# Designing a minibinder for a ParB/Sulfiredoxin domain-containing protein

The target is a ParB/Sulfiredoxin domain-containing protein from Streptosporangiales.

Target sequence: MSGDATGTTSHDTDHDPYDQVFVLLGWAWDVALAARAAARYPVTRANVSEIGALGALIRIDDDYAETVDLSRPLLAVPLPEVRTPIVIDGWHRIHKARQTGVTELPVIFLDGDDERACRLMGGGIKRRW

Starting minibinder: SEVRRELKAAKSADEIRAVFEKFLEKGPEERKDEIIEEVEEMEDSDFGRINLTRDDVYKIFFRVFKEVKRAQ

Predicted starting complex, target first:
Amino acid sequence: MSGDATGTTSHDTDHDPYDQVFVLLGWAWDVALAARAAARYPVTRANVSEIGALGALIRIDDDYAETVDLSRPLLAVPLPEVRTPIVIDGWHRIHKARQTGVTELPVIFLDGDDERACRLMGGGIKRRW
Amino acid sequence: SEVRRELKAAKSADEIRAVFEKFLEKGPEERKDEIIEEVEEMEDSDFGRINLTRDDVYKIFFRVFKEVKRAQ
Repeated sequence: MSGDATGTTSHDTDHDPYDQVFVLLGWAWDVALAARAAARYPVTRANVSEIGALGALIRIDDDYAETVDLSRPLLAVPLPEVRTPIVIDGWHRIHKARQTGVTELPVIFLDGDDERACRLMGGGIKRRW
Repeated sequence: SEVRRELKAAKSADEIRAVFEKFLEKGPEERKDEIIEEVEEMEDSDFGRINLTRDDVYKIFFRVFKEVKRAQ
């Protein structure tokens, strides 16, 4: 078993709900809290190429990605600054889908109130400067 | 500041975690934004020398932040 002792890989978001945090470009979200909120929303489907547009910014553990379950819905949050929702859980599922030719994945979209409730950092003016 | 000095002196992810644990011990909500700002003021190379990205450091911070809040 090869553990990731550091880093922002989604490996941690798939295994430990108490410690799951997703960090990207000065934003951070409590994934465990988001996952609890997700229970109130329907599972829909999303095109991998559209929902995964930020994928170049995400560090992927290729070996871990082979093990993930594509049936577990992604979690995505809206940001007013970005046209598409931001995936905060499921980047290894997106990676596996791309590698195996799967074009759609199940996803749960949280609303803006839920995004703000699970937000740990981001959206401040000085953060951008 | 004392936070930035200790973060710059840290030699591993574990030492980074220990610094955050120390400074969040009392009143983590009151210290949250101050510590985030200190990390923002540091350079990427301050973390790169111990093989961490800035995002790695924020991830460590928020894991500690959540743990301290839960314990209180």

Every structure and binding effect described here is a computed prediction, and none has been measured.

## 1. What do L52H and K59F do?

The binder's L52 sits in a loop without steady target contact, while K59, in helix 5, rests against target V23.

Prediction: This is expected to be a much weaker binder, so the starting sequence remains the working design. No reliable pose emerges. A ring may fit poorly at 59, though L52H could also be responsible.

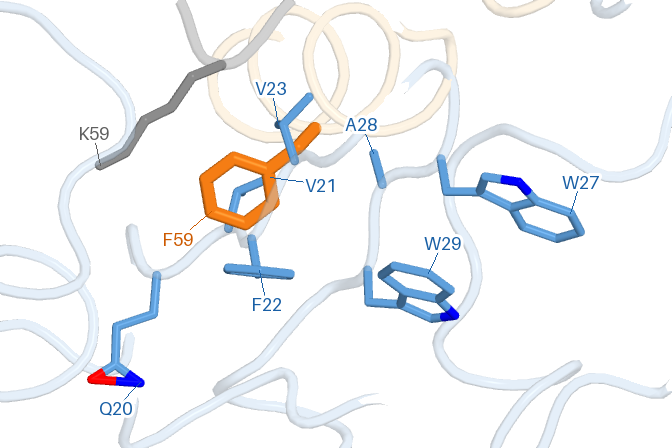
K59F, overlaid on the earlier pose near target V21 and V23, with the old side chain gray, the new one orange and target residues blue. Throughout, dashed lines are the polar contacts of just the one model drawn; a bond that most other predictions lack is treated as absent in the text.

## 2. How does helix 5 respond to K59S, F62M and K66I?

Besides K59's contact with target V23, F62 packs against target V21, A28, L120 and M121. K66 forms a salt bridge with target D30 and hydrogen-bonds to the backbone of target Y18.

Prediction: Binding is predicted to fall sharply, and the binder's placement becomes uncertain. Changing three contact residues at once leaves the cause open.

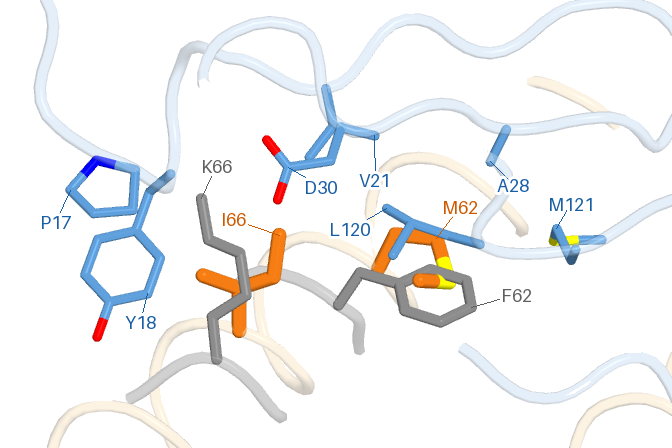
F62M and K66I with target Y18, V21, D30, L120 and M121.

## 3. What happens with D55K and K66Q?

The binder's D55 lies against target V23, and K66 engages target Y18 and D30.

Prediction: Predicted binding is greatly reduced, with no dependable pose. Glutamine cannot form a salt bridge with D30, but its effect cannot be separated from the charge reversal at 55.

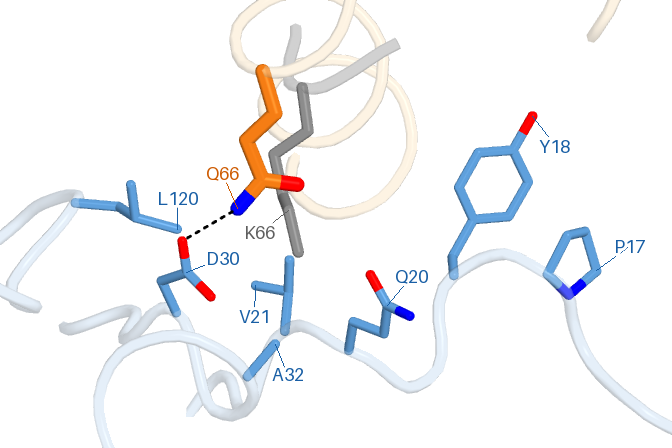
K66Q beside target Y18 and D30.

## 4. What about D56K, K66F and E67L?

These mutations replace D56, which pairs with target R59; K66, which pairs with target D30; and E67, which sits near the like-charged target D19.

Prediction: Predicted binding is essentially unchanged, and the working design stays. In a shifted pose, F66 packs against target V21 and L120, while K56 and L67 make no lasting contact. Binder K59 gains a hydrogen bond to V21's backbone. These gains and relief from charge repulsion may offset the lost salt bridges.

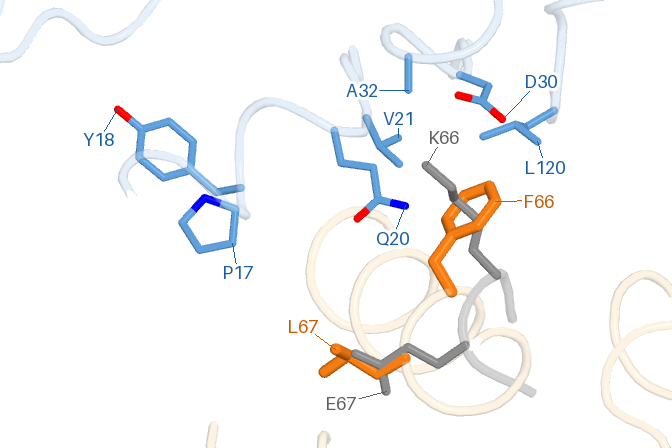
K66F and E67L near target V21, D30 and L120.

## 5. What follows from D56E, Y58F and F62M?

D56 pairs with target R59. The binder's Y58 covers target V23 and M121, next to F62 on the same hydrophobic patch.

Prediction: A weaker binder is expected, and its pose is unresolved. Although the mutations look conservative, together they lengthen an acid, remove a hydroxyl and replace a ring, which may disturb the fit.

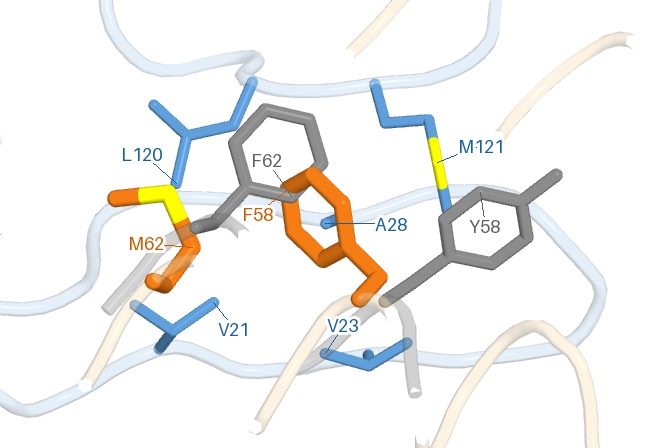
Y58F and F62M facing target V21, V23, A28, L120 and M121.

## 6. How do K32W and I36W affect helix 3?

The binder's K32 hydrogen-bonds to the backbone of target L120, and I36 packs against target M121.

Prediction: Predicted binding drops steeply, without a convincing docked arrangement. Two tryptophans may be too bulky here, and the lysine's hydrogen-bonding amine is gone.

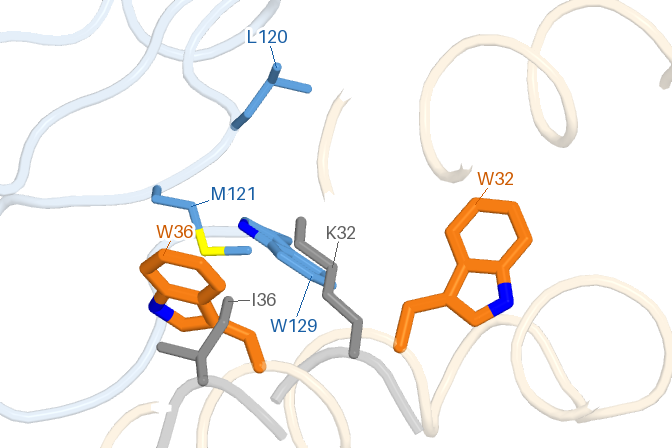
K32W and I36W beside target L120, M121 and W129.

## 7. What comes of A13D, E37M and R63F?

The binder's A13, in helix 2, has no steady target contact. E37, in helix 3, forms a salt bridge with target K126, and R63, in helix 5, grazes target D19 and V21.

Prediction: This design is expected to bind far more weakly. Its position on the target is uncertain, so contacts cannot explain the loss.

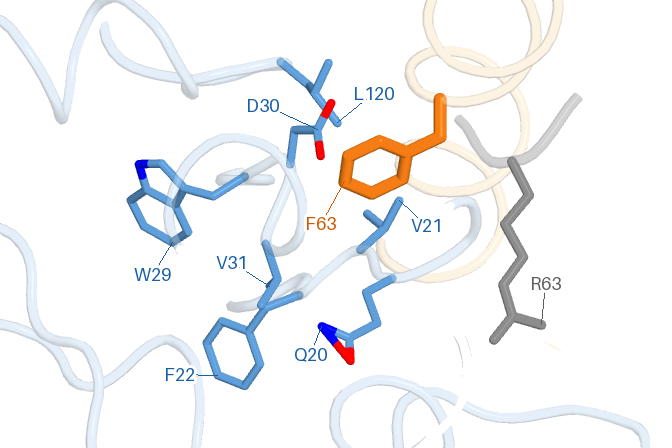
R63F, overlaid on the earlier pose near target Q20, V21 and F22.

## 8. What do D56S and F62M do together?

These mutations remove D56's salt bridge to target R59 and F62's ring from the target's hydrophobic patch.

Prediction: Predicted binding is strongly reduced, and no trustworthy pose appears. Design 4 tolerated losing that salt bridge, whereas all three designs with F62M lose ground. This suggests flexible methionine substitutes poorly for the ring, although it never appears alone.

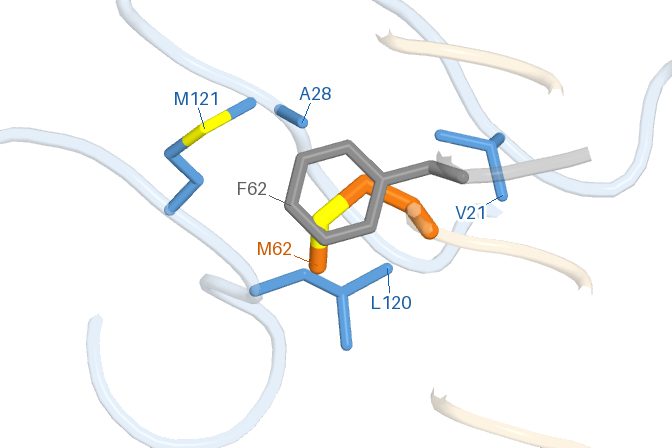
F62M against target V21, A28, L120 and M121.

## 9. How do D55V and R63K compare?

The binder's D55 touches target V23, while R63 only brushes target D19 and V21.

Prediction: Little changes in predicted binding, and neither mutation is kept. V55 still packs against V23, and K63 skims D19. The pose shifts, separating binder E37 from target K126. That contact with V23 does not seem to require an acid.

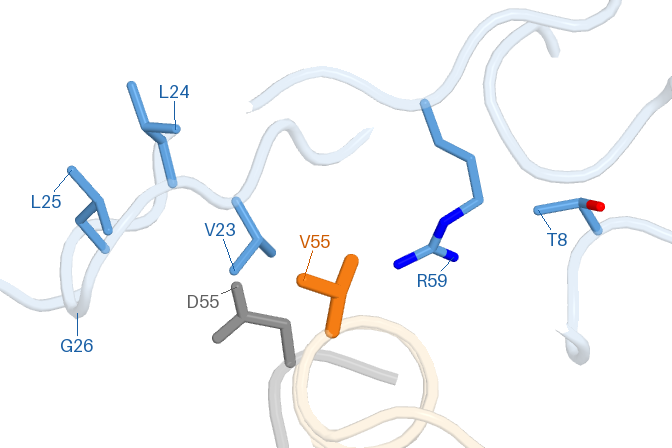
D55V near target V23, L24 and R59.

## 10. What happens when R63K joins R70T?

Both helix 5 arginines are marginal contacts: R63 with target D19 and V21, and R70 with target Y18.

Prediction: Predicted binding holds level, leaving the working design in place. As the pose moves, K63 pairs with target D12, T70 makes no steady contact and binder E37 loses target K126. One salt bridge may simply replace another.

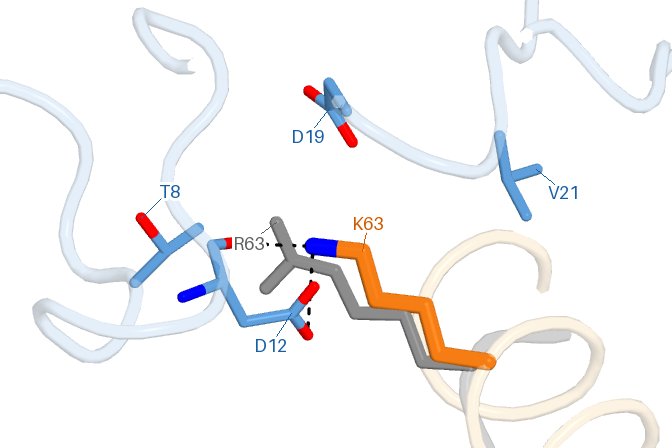
R63K with target D12, D19 and V21.

## 11. What is the effect of K59Y and K66E?

K59 lies against target V23, and K66 complements the negative charge of target D30.

Prediction: This is expected to be a weaker binder, with no well-defined pose. E66 could repel D30, and tyrosine may suit position 59 as poorly as phenylalanine seemed to.

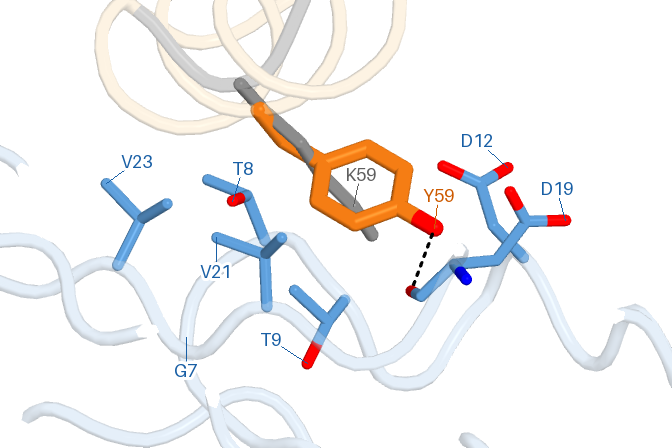
K59Y near target D19, V21 and V23.

## 12. What do F62Y and E67R bring?

F62 occupies the target's hydrophobic patch, while E67 puts a negative charge near target D19.

Prediction: Predicted binding is about the same, so the working design stands. Y62 preserves the ring's packing and hydrogen-bonds to the backbone of target L120. R67 forms salt bridges with target D14 and D19, while binder E37 loses target K126. The added contacts bring no clear net benefit.

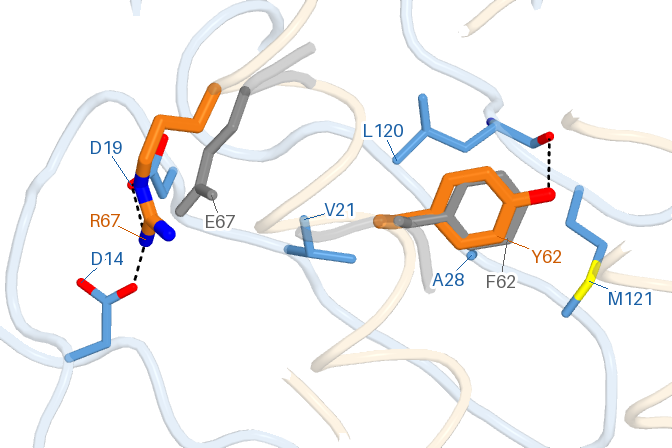
F62Y and E67R with target D14, D19, V21 and L120.

## 13. What if E67R comes with K59V?

K59 meets the hydrophobic target V23 with a long, charged side chain, and E67 lies near the acidic target D19.

Prediction: Predicted binding is improved, and this becomes the working design. V59 packs against target V21 and V23, and R67 forms a salt bridge with D19. The pose shifts: binder R70 pairs with target D16, while binder E37 loses target K126 and binder F62 loses V21. Compact hydrophobic packing and complementary charge plausibly work together, since E67R gave no gain alongside F62Y.

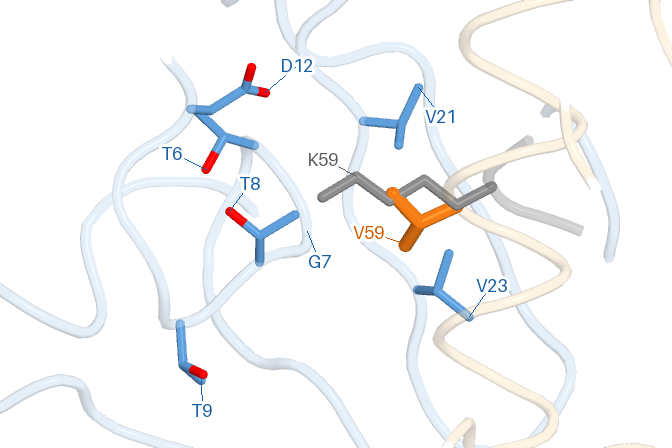
K59V beside target V21 and V23.

## 14. What do E21R, V39I and R63Q change?

The binder's E21, in helix 2, and V39, in helix 3, lack steady target contacts. In the working design, R63 now pairs with target D12 and packs against target D19.

Prediction: A stronger binder is expected, and all three mutations carry forward. The pose adjusts, and Q63 packs against D19 and hydrogen-bonds to its backbone. That bond may help, but R21 and I39, still without steady contacts, could contribute through the binder's charge or internal packing.

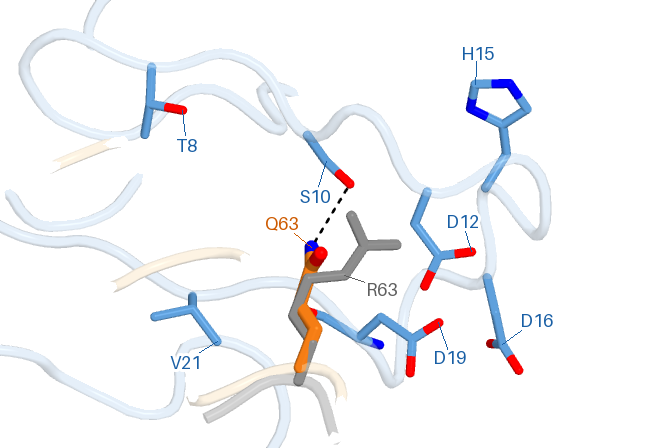
R63Q near target D12, D16 and D19.

## 15. What happens with Q63R, R67N and R70I?

Q63 holds the backbone of target D19, and R67 pairs with its side chain. R70 pairs with target D16 and rests against target Y18.

Prediction: Predicted binding is reduced, and design 14 remains the working design. In the shifted pose, R63 keeps the backbone hydrogen bond, but N67 scarcely reaches D19 and I70 has no lasting contact. Losing two salt bridges is the likeliest explanation.

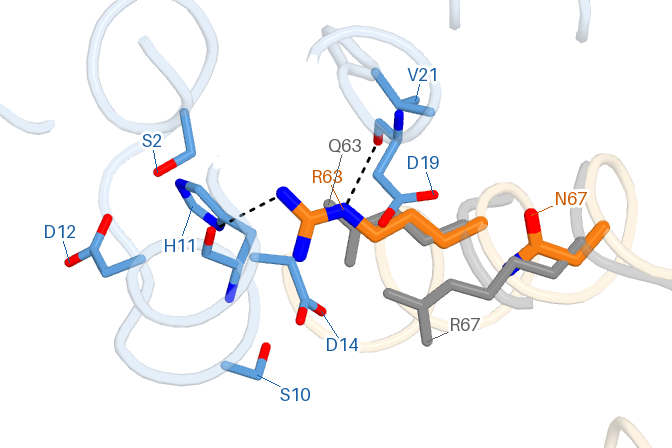
Q63R and R67N near target D12, D14 and D19.

## 16. How about E40S and Q63K?

The binder's E40, in helix 3, packs against target R128, while Q63 hydrogen-bonds to the backbone of target D19.

Prediction: No appreciable change in binding is predicted, and the working design is retained. The pose moves, S40 loses touch with the target, and K63 packs against D19 without the hydrogen bond. Neither lost interaction seems essential.

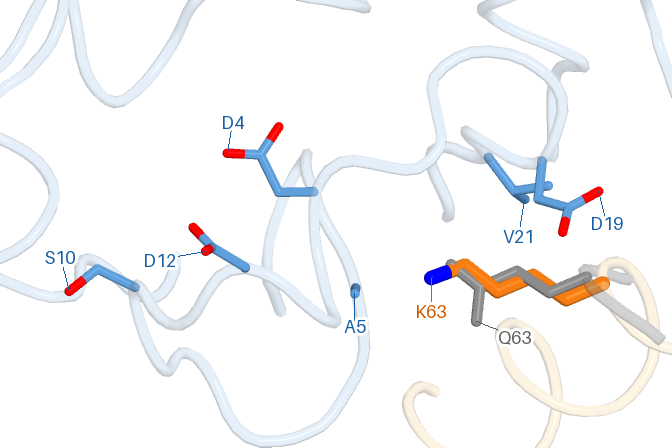
Q63K beside target D12, D19 and V21.

## 17. What results from R17L, D55E and K66R?

The binder's R17, in helix 2, grazes target H11. D55 touches target V23, and K66 engages target Y18 and D30.

Prediction: The design is expected to be a far weaker binder and is set aside. L17 makes no steady contact, E55 still touches V23, and R66 keeps the hydrogen bond and salt bridge. The pose shifts, however, costing the packing on Y18 at position 66 and binder R70's pairing with target D16. These losses may contribute but do not clearly explain so large a drop.

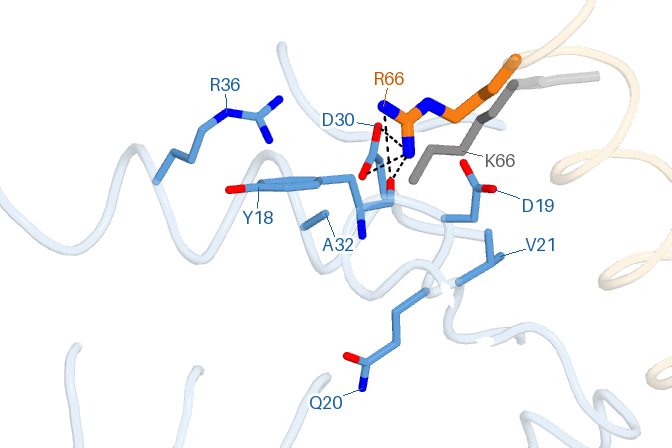
K66R near target Y18, D19 and D30.

## What this target wants from a binder

Design 14 is the best overall, carrying E21R, V39I, K59V, R63Q and E67R. Its interface is modelled with confidence, and it is expected to bind much more strongly than the starting design.

Final sequence: SEVRRELKAAKSADEIRAVFRKFLEKGPEERKDEIIEEIEEMEDSDFGRINLTRDDVYVIFFQVFKRVKRAQ

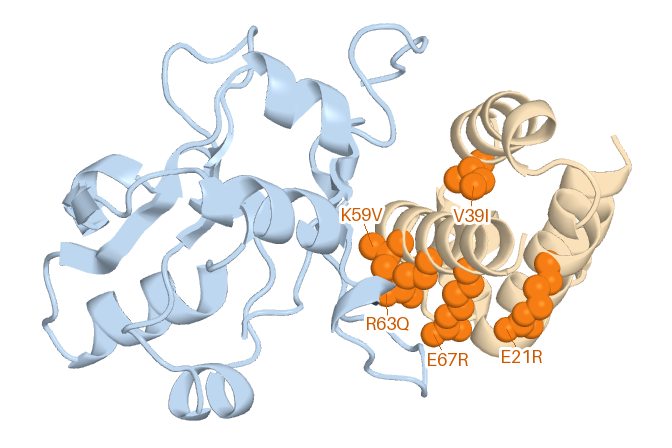
The final complex, with the target pale blue, the binder pale orange and side chains that differ from the start as orange spheres.

The predictions favor a helix 5 that covers the hydrophobic patch formed by target V21, V23, A28, L120 and M121. Binder Y58 and an aromatic ring at 62, either phenylalanine or tyrosine, suit this surface, with compact valine at 59. Nearby, binder D55 touches V23 and D56 pairs with target R59. From helix 3, K32 and I36 hold target L120 and M121.

Farther along helix 5, the predictions favor positive charges facing the target's acids: binder K66 with D30, R67 with D19 and R70 with D16. Position 63 accepts a long polar residue, either glutamine or lysine. Helix 3's contacts with target K126 and R128 appear dispensable.

The predictions argue against methionine at 62, aromatic rings at 59, paired tryptophans at 32 and 36, and removing both arginines at 67 and 70. Lysine is the safest choice at 66, where only phenylalanine appeared in a design that held level. Because every mutation came with others, these preferences are inferences from combinations.